The surface this binder covers is mostly helical, mixing hydrophobic patches with histidines and charged side chains, and it is bordered by loops. It belongs to a Stf0 sulphotransferase domain-containing protein from Paracoccus, and the binder is a 63-residue minibinder with three helices. All structures here are computed, and every verdict on binding comes from a prediction, not a measurement.

Target sequence: MFAFSTNRTPAMRLETVEIMSDNIFDPNADQGKYNYWTKVAAPSKTYAILFTPRSGSSWLTSILSKTQVLGTPEEWFNPSLMPRSSRDKGARNLDQFVEAISRHQCHGDIFGFEITYHQLMAVFKSTQDFIARFQDATFFWLTRDDIVAQGISLDKMVQTNVHHAAQSDARQIENSDTIYNYDAERIKGWICHIHAAETGTEKMIHDFGLSVMRLSYEEMTATGARGTASLIAETLGLENFILKDTLSDHRKIATRKNNEFAERFYAENAAFVDEINAARGEWRLRQS

Starting binder: MTKNEKVYALLVSFMKEVAPIKSKLYDDAFLSALKSNRKDGNITEEQYEELVKAFKEYVKKHQ

Structure prediction before any mutation:
């Protein structure tokens, strides 16, 4: 579809990106839809997963959603999706959307969402405005210790447009491996992008004195779906939380090419990796 | 979203995150990412030139 539309279609410009983040809401959205949601009970608990791309967030949100009692903690504040979702809820502004979505996507009296630092700044315009709306939320901060593997995963996703290996069939995964090529400078760029977002998140946590439960991709992988969901439920104050034995272990699968590229990157760029990891400092999760 | 649109939006967010850090490492990484994505055809020459210029302005604002 898009191949035919891009033959003469003007490429995106910086002002277009800024306009998109400034014009999320339709001022003519159907307030009848919004009014319906004002009559639905508000959640008693809210939680936010602060994360970076390719940190295991898809796996985490999938297992939490499948519990049916921990909300559906998806990217409800993704500015690319919000024009449609806000219109569907009849929301004409951010406050109406927060109210409507928290009630629509509430399970077990809990609303959960995940948000990157970029999404937070694009949608809420400041960390102060975000915290003003969510100061009573429980915060989780999801990071990945192996930032090289994370950067390669992001680079591959961007190059191949394959977002979730567990939701992709083997043919899509094989095709993505075929077309994905190595470029150390591109990988460095994505690693720095991830770390810059981590720095912004850390600053917000510090500036507002947030009490944050830290999660790591590596620890979640070791603990598994049941243990991870139980930890989150316990942090939310849910006593005697019981999970189905059939909770799907929907996890990212690194391919052989991903591993080969990571080994190559480590071998050829050790000084860069050491500098990045030193800059990530003591907040980087090591739970051993 | 097309690959071009997705990559362009990610580079814009990266640019806005990098300038306040005031780090040669991040500045060089951003500029290298621009060059690599132009070489790979993920952004146009016009987008590349726009973002290089915009980045220089962002760096000045955060001095």

Each design edits the best binder so far, called the parent.

Problem: What does Tyr8→Phe/Leu10→Arg/Leu25→Ile do to the starting binder?

Solution: Predicted binding is stronger, and this becomes the parent. In helix 1, Phe8 keeps tyrosine's contacts with target Met12, Arg13, Leu14 and Val17 but gives up a hydrogen bond to the Leu14 backbone. Arg10 still touches target Trp190 and also reaches His193. In helix 2, Ile25 holds target Phe272 and Glu275 while losing Ile276. No single edit can take the credit.

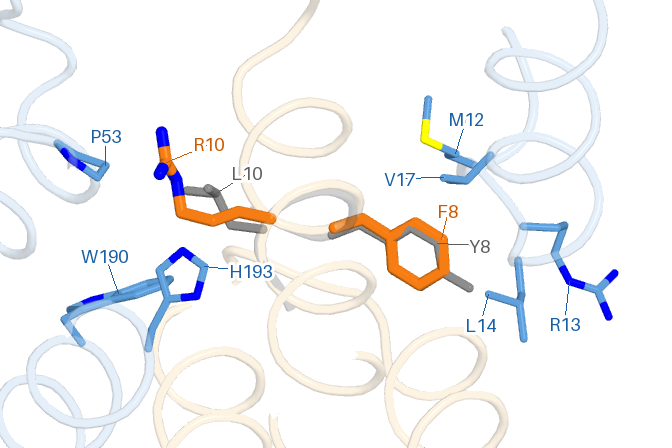
Tyr8→Phe/Leu10→Arg near target Met12, Leu14, Trp190 and His193, with old side chains gray, new ones orange and target residues blue. The close-ups each come from a single predicted structure, whose polar contacts are dashed; a bond that most other predictions lack is treated as absent in the text.

Problem: What happens with the reversal Phe8→Tyr?

Solution: Predicted affinity falls sharply, and the binder has no reliable placement. The largely hydrophobic patch around target Met12, Leu14 and Val17 may prefer a ring without a hydroxyl. Yet the starting binder accommodates tyrosine, so any such preference depends on context.

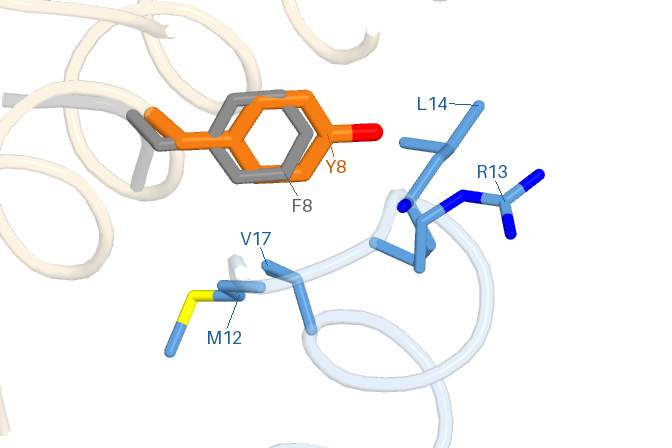
Phe8→Tyr, overlaid on the parent's pose, beside target Met12, Arg13, Leu14 and Val17.

Problem: How does Val7→Ala/Asp40→Glu/Asn42→Phe fare?

Solution: It is predicted to destabilize the complex greatly, leaving the pose uncertain. In the parent, Val7 grazes target Val158, Asp40 forms a salt bridge with Arg186, and the loop residue Asn42 hydrogen-bonds to Gln159. Phenylalanine's side chain cannot make that bond, though any of the edits could be responsible.

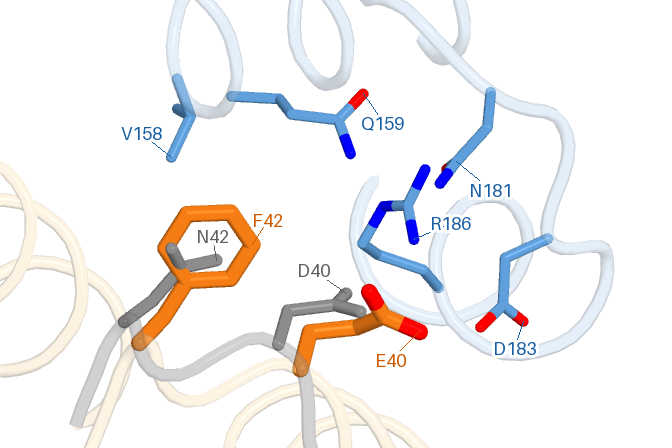
Asp40→Glu/Asn42→Phe with target Gln159, Asp183 and Arg186.

Problem: What is the effect of Ser32→Val in helix 2?

Solution: Predicted binding is far weaker, with no dependable pose. The parent's Ser32 hydrogen-bonds to target Glu185. Valine replaces the hydroxyl with a branched hydrocarbon, probably a poor neighbor for a carboxylate.

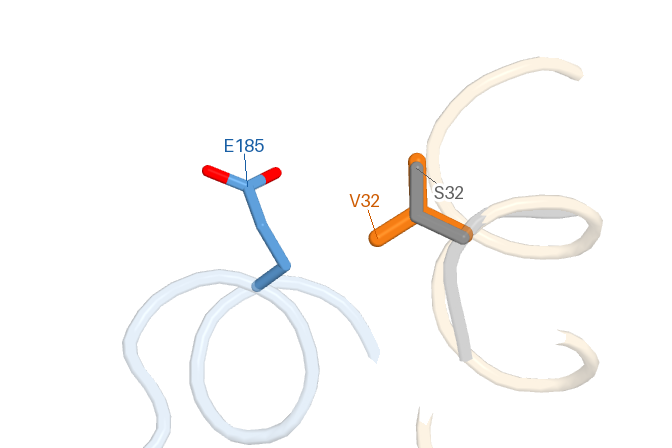
Ser32→Val next to target Glu185.

Problem: And Ile25→Pro, in the same helix?

Solution: The edit is computed to be strongly unfavorable, and no clear binding mode emerges. Proline lacks a backbone NH, so it may distort the helix as well as giving up isoleucine's contact with target Phe272 and Glu275.

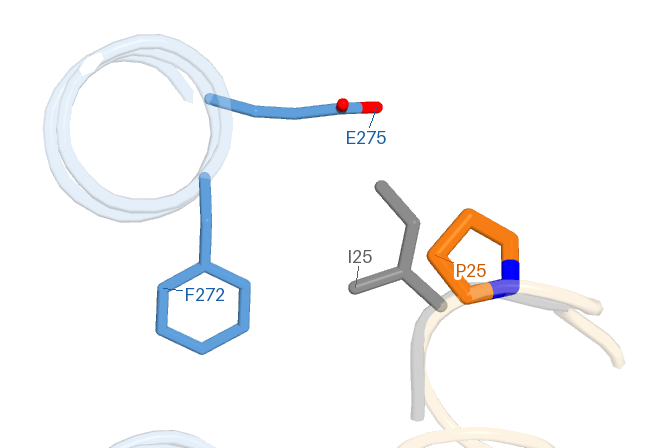
Ile25→Pro, superimposed on the parent's pose, with target Phe272 and Glu275.

Problem: What comes of Glu5→Asp in helix 1?

Solution: Predicted affinity rises, and the edit is kept. Glu5 only rests against target Met12, whereas Asp5 also hydrogen-bonds to its backbone, perhaps because the shorter chain places the carboxylate better. Binder Met1, Val7 and Arg10 also gain contacts with target Met12, Val158 and Leu154, respectively.

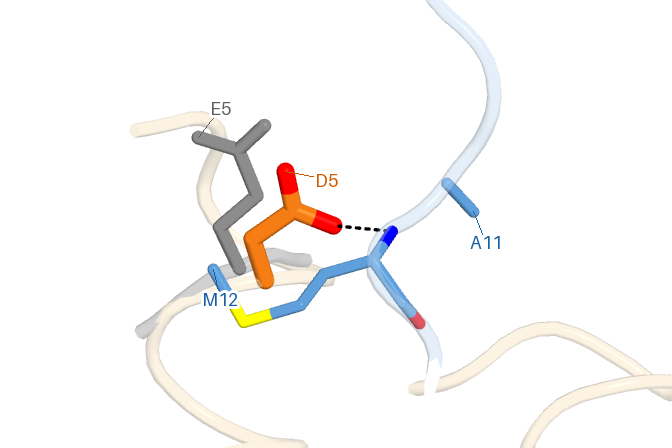
Glu5→Asp beside target Ala11 and Met12.

Problem: How does the complex respond to Tyr26→Met in helix 2?

Solution: Predicted affinity is lower. Tyr26 lies against target Cys192 and His195 and hydrogen-bonds to the histidine. Methionine instead meets target Gly189 and Trp190 in a different pose, suggesting that tyrosine helps position the binder.

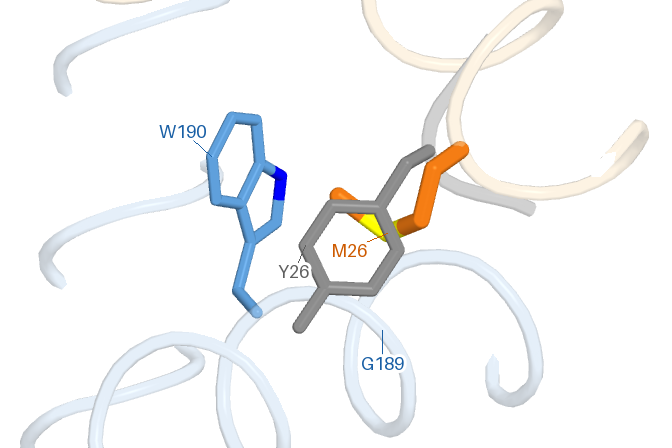
Tyr26→Met with target Gly189 and Trp190, the old binder laid onto the new pose.

Problem: What does Lys6→Tyr do in helix 1?

Solution: It is predicted to destabilize the complex. Lys6 only brushes target Asn161 and His163, while tyrosine settles against His163. However, binder Met1 loses target Met12 and Arg10 loses Leu154, so the bulky ring may disturb its surroundings.

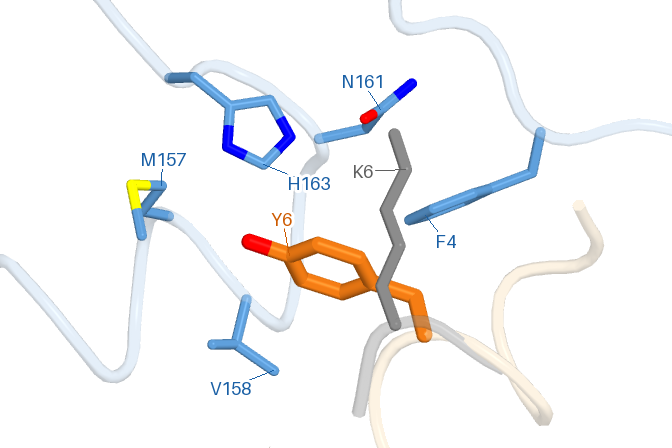
Lys6→Tyr near target Asn161 and His163.

Problem: What follows from Phe14→Ser in helix 1?

Solution: Predicted binding is much stronger, giving a new parent. Phenylalanine touches target Gly189, Cys192 and His193. Serine keeps only His193 but hydrogen-bonds to it. Binder Ser13 and Glu17 gain hydrogen bonds to target His118, and Ala29 meets Lys188, although Arg10 leaves His193. Removing the ring plausibly lets the helix sit better against the histidines.

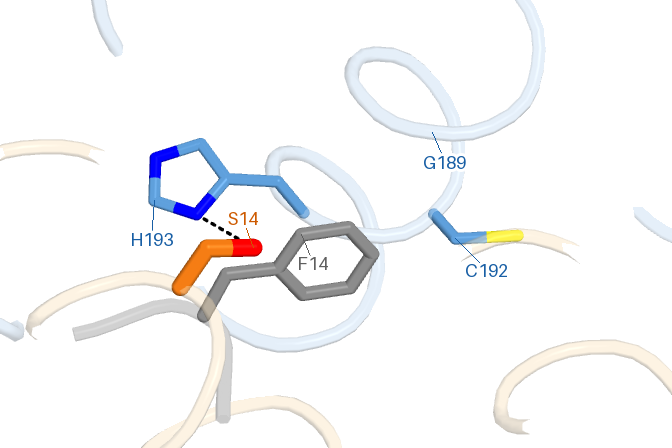
Phe14→Ser with target Gly189, Cys192 and His193.

Problem: What about Asp5→Glu/Val12→Asn/Asp40→Glu?

Solution: Predicted affinity drops steeply, and the pose shifts. Glu40 keeps the salt bridge to target Arg186 and adds a hydrogen bond to Asn181. But Glu5 loses hold of target Met12, Asn12 lacks valine's contacts with Leu14 and Val17, and binder Phe8 slips off Arg13 and Leu14. Loosening at this patch is the likely cause, though the edits cannot be separated.

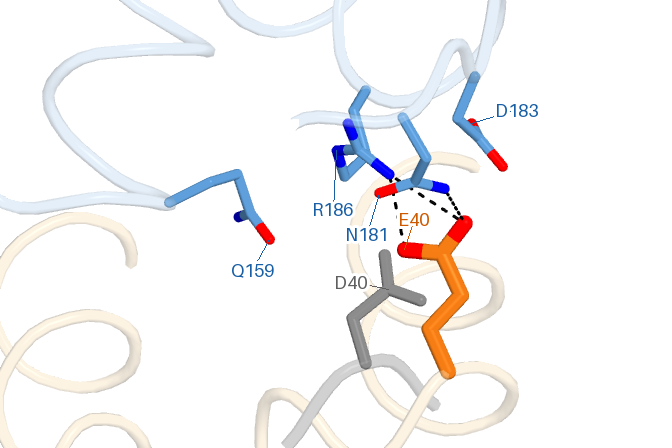
Asp40→Glu among target Asn181, Asp183 and Arg186.

Problem: What does the reversal Arg10→Leu do?

Solution: Predicted affinity is essentially unchanged, and the parent stays. Both side chains lean on target Trp190, although with leucine binder Ser13 loses its hydrogen bond to target His118. Arginine's hydrocarbon stem may matter more here than its charge.

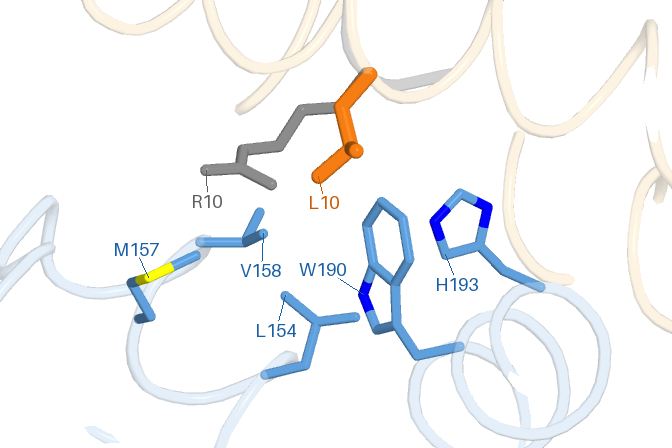
Arg10→Leu near target Val158, Trp190 and His193.

Problem: How does Tyr26→Phe compare?

Solution: Predicted binding is weaker. The ring still touches target Cys192, His195 and Ile276, but the hydrogen bond to His195 disappears, and binder Ile25 loses target Glu275. Since only the hydroxyl is removed, its bond probably matters.

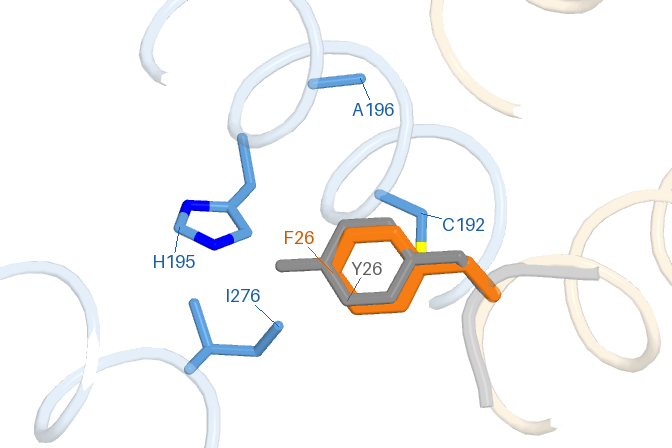
Tyr26→Phe with target Cys192, His195 and Ile276.

Problem: What happens with Glu17→Gln in helix 1?

Solution: The edit is predicted to stabilize the complex and is carried forward. Glutamine retains hydrogen bonds to target His193 and the His118 backbone, and adds one to the His193 backbone. It stays against Ala197 and trades contact with Tyr117 for His118. An amide can both donate and accept hydrogen bonds, which may suit this spot better than a carboxylate. Nearby, binder Arg10 moves from target Trp190 to Val158.

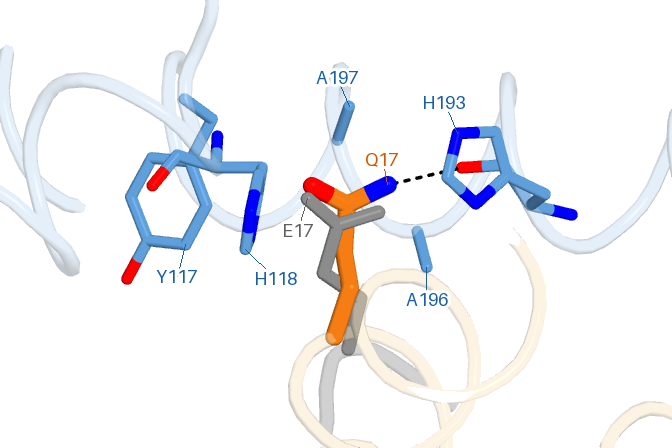
Glu17→Gln among target Tyr117, His118, His193 and Ala197.

Problem: What is the result of Asp5→Trp/Lys6→Gln/Tyr26→Trp?

Solution: The combination is computed to be highly unfavorable. Trp5 touches target Met12 without the backbone hydrogen bond, and Gln6 finds no lasting partner. Trp26 keeps target Cys192 and reaches Ile276, but loses His195 and Ala196. The lost hydrogen bonds fit earlier results at binder positions 5 and 26, without showing which edit costs most.

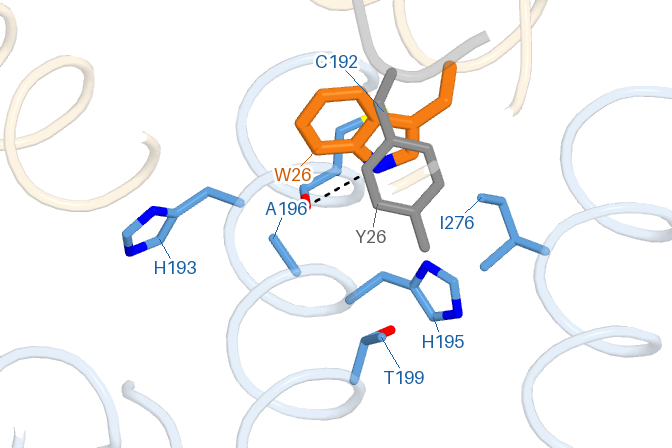
Tyr26→Trp near target Cys192, His195, Ala196 and Ile276.

Problem: What does Ser23→Asn do in the loop after helix 1?

Solution: Predicted binding is about the same, so the parent stands. Neither small polar residue makes steady contact with the target, which probably explains the indifference.

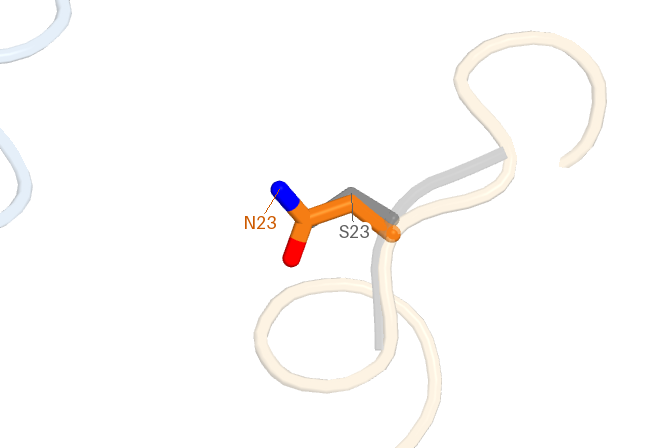
Ser23→Asn, with no target residue close enough to draw.

Problem: How does Lys3→Gln fare in helix 1?

Solution: Predicted affinity holds roughly level, and the edit is not adopted. Lysine touches target Gln159 and hydrogen-bonds to its backbone, while glutamine bonds to the Val158 backbone instead. One bond seems to substitute for the other.

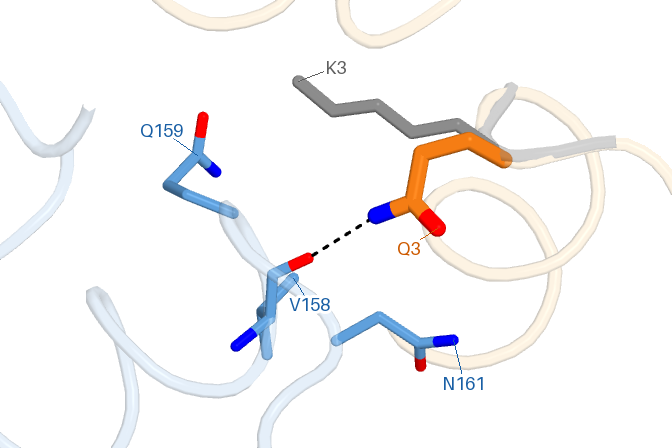
Lys3→Gln beside target Val158, Gln159 and Asn161.

The best design overall carries Glu5→Asp/Tyr8→Phe/Leu10→Arg/Phe14→Ser/Glu17→Gln/Leu25→Ile. Its interface is modelled with confidence, and its predicted affinity is far higher than the starting binder's.

Final binder: MTKNDKVFARLVSSMKQVAPIKSKIYDDAFLSALKSNRKDGNITEEQYEELVKAFKEYVKKHQ

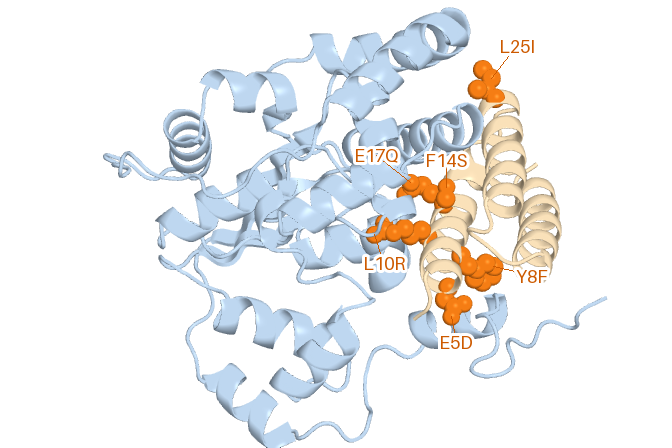
The final complex, with the target pale blue, the binder pale orange and side chains that differ from the start as orange spheres.

What does this target want? Around its histidines, the predictions favor well-placed hydrogen bonds: a small Ser14 for target His193, a neutral Gln17 between His118 and His193, and Tyr26 with its hydroxyl for His195. At the target patch from Met12 to Val17, they favor a short Asp5 reaching the backbone, alongside hydrophobic Phe8 and Val12, though Val12 is never edited alone. Helix 2 also offers Ile25 to target Phe272, a small polar Ser32 to Glu185, and Asp40 to Arg186. Binder positions 3, 10 and 23 tolerate the alternatives tried.

The predictions argue against bulky rings at binder positions 6 and 14, restoring the hydroxyl at 8, proline at 25, valine at 32, and giving up the tyrosine at 26.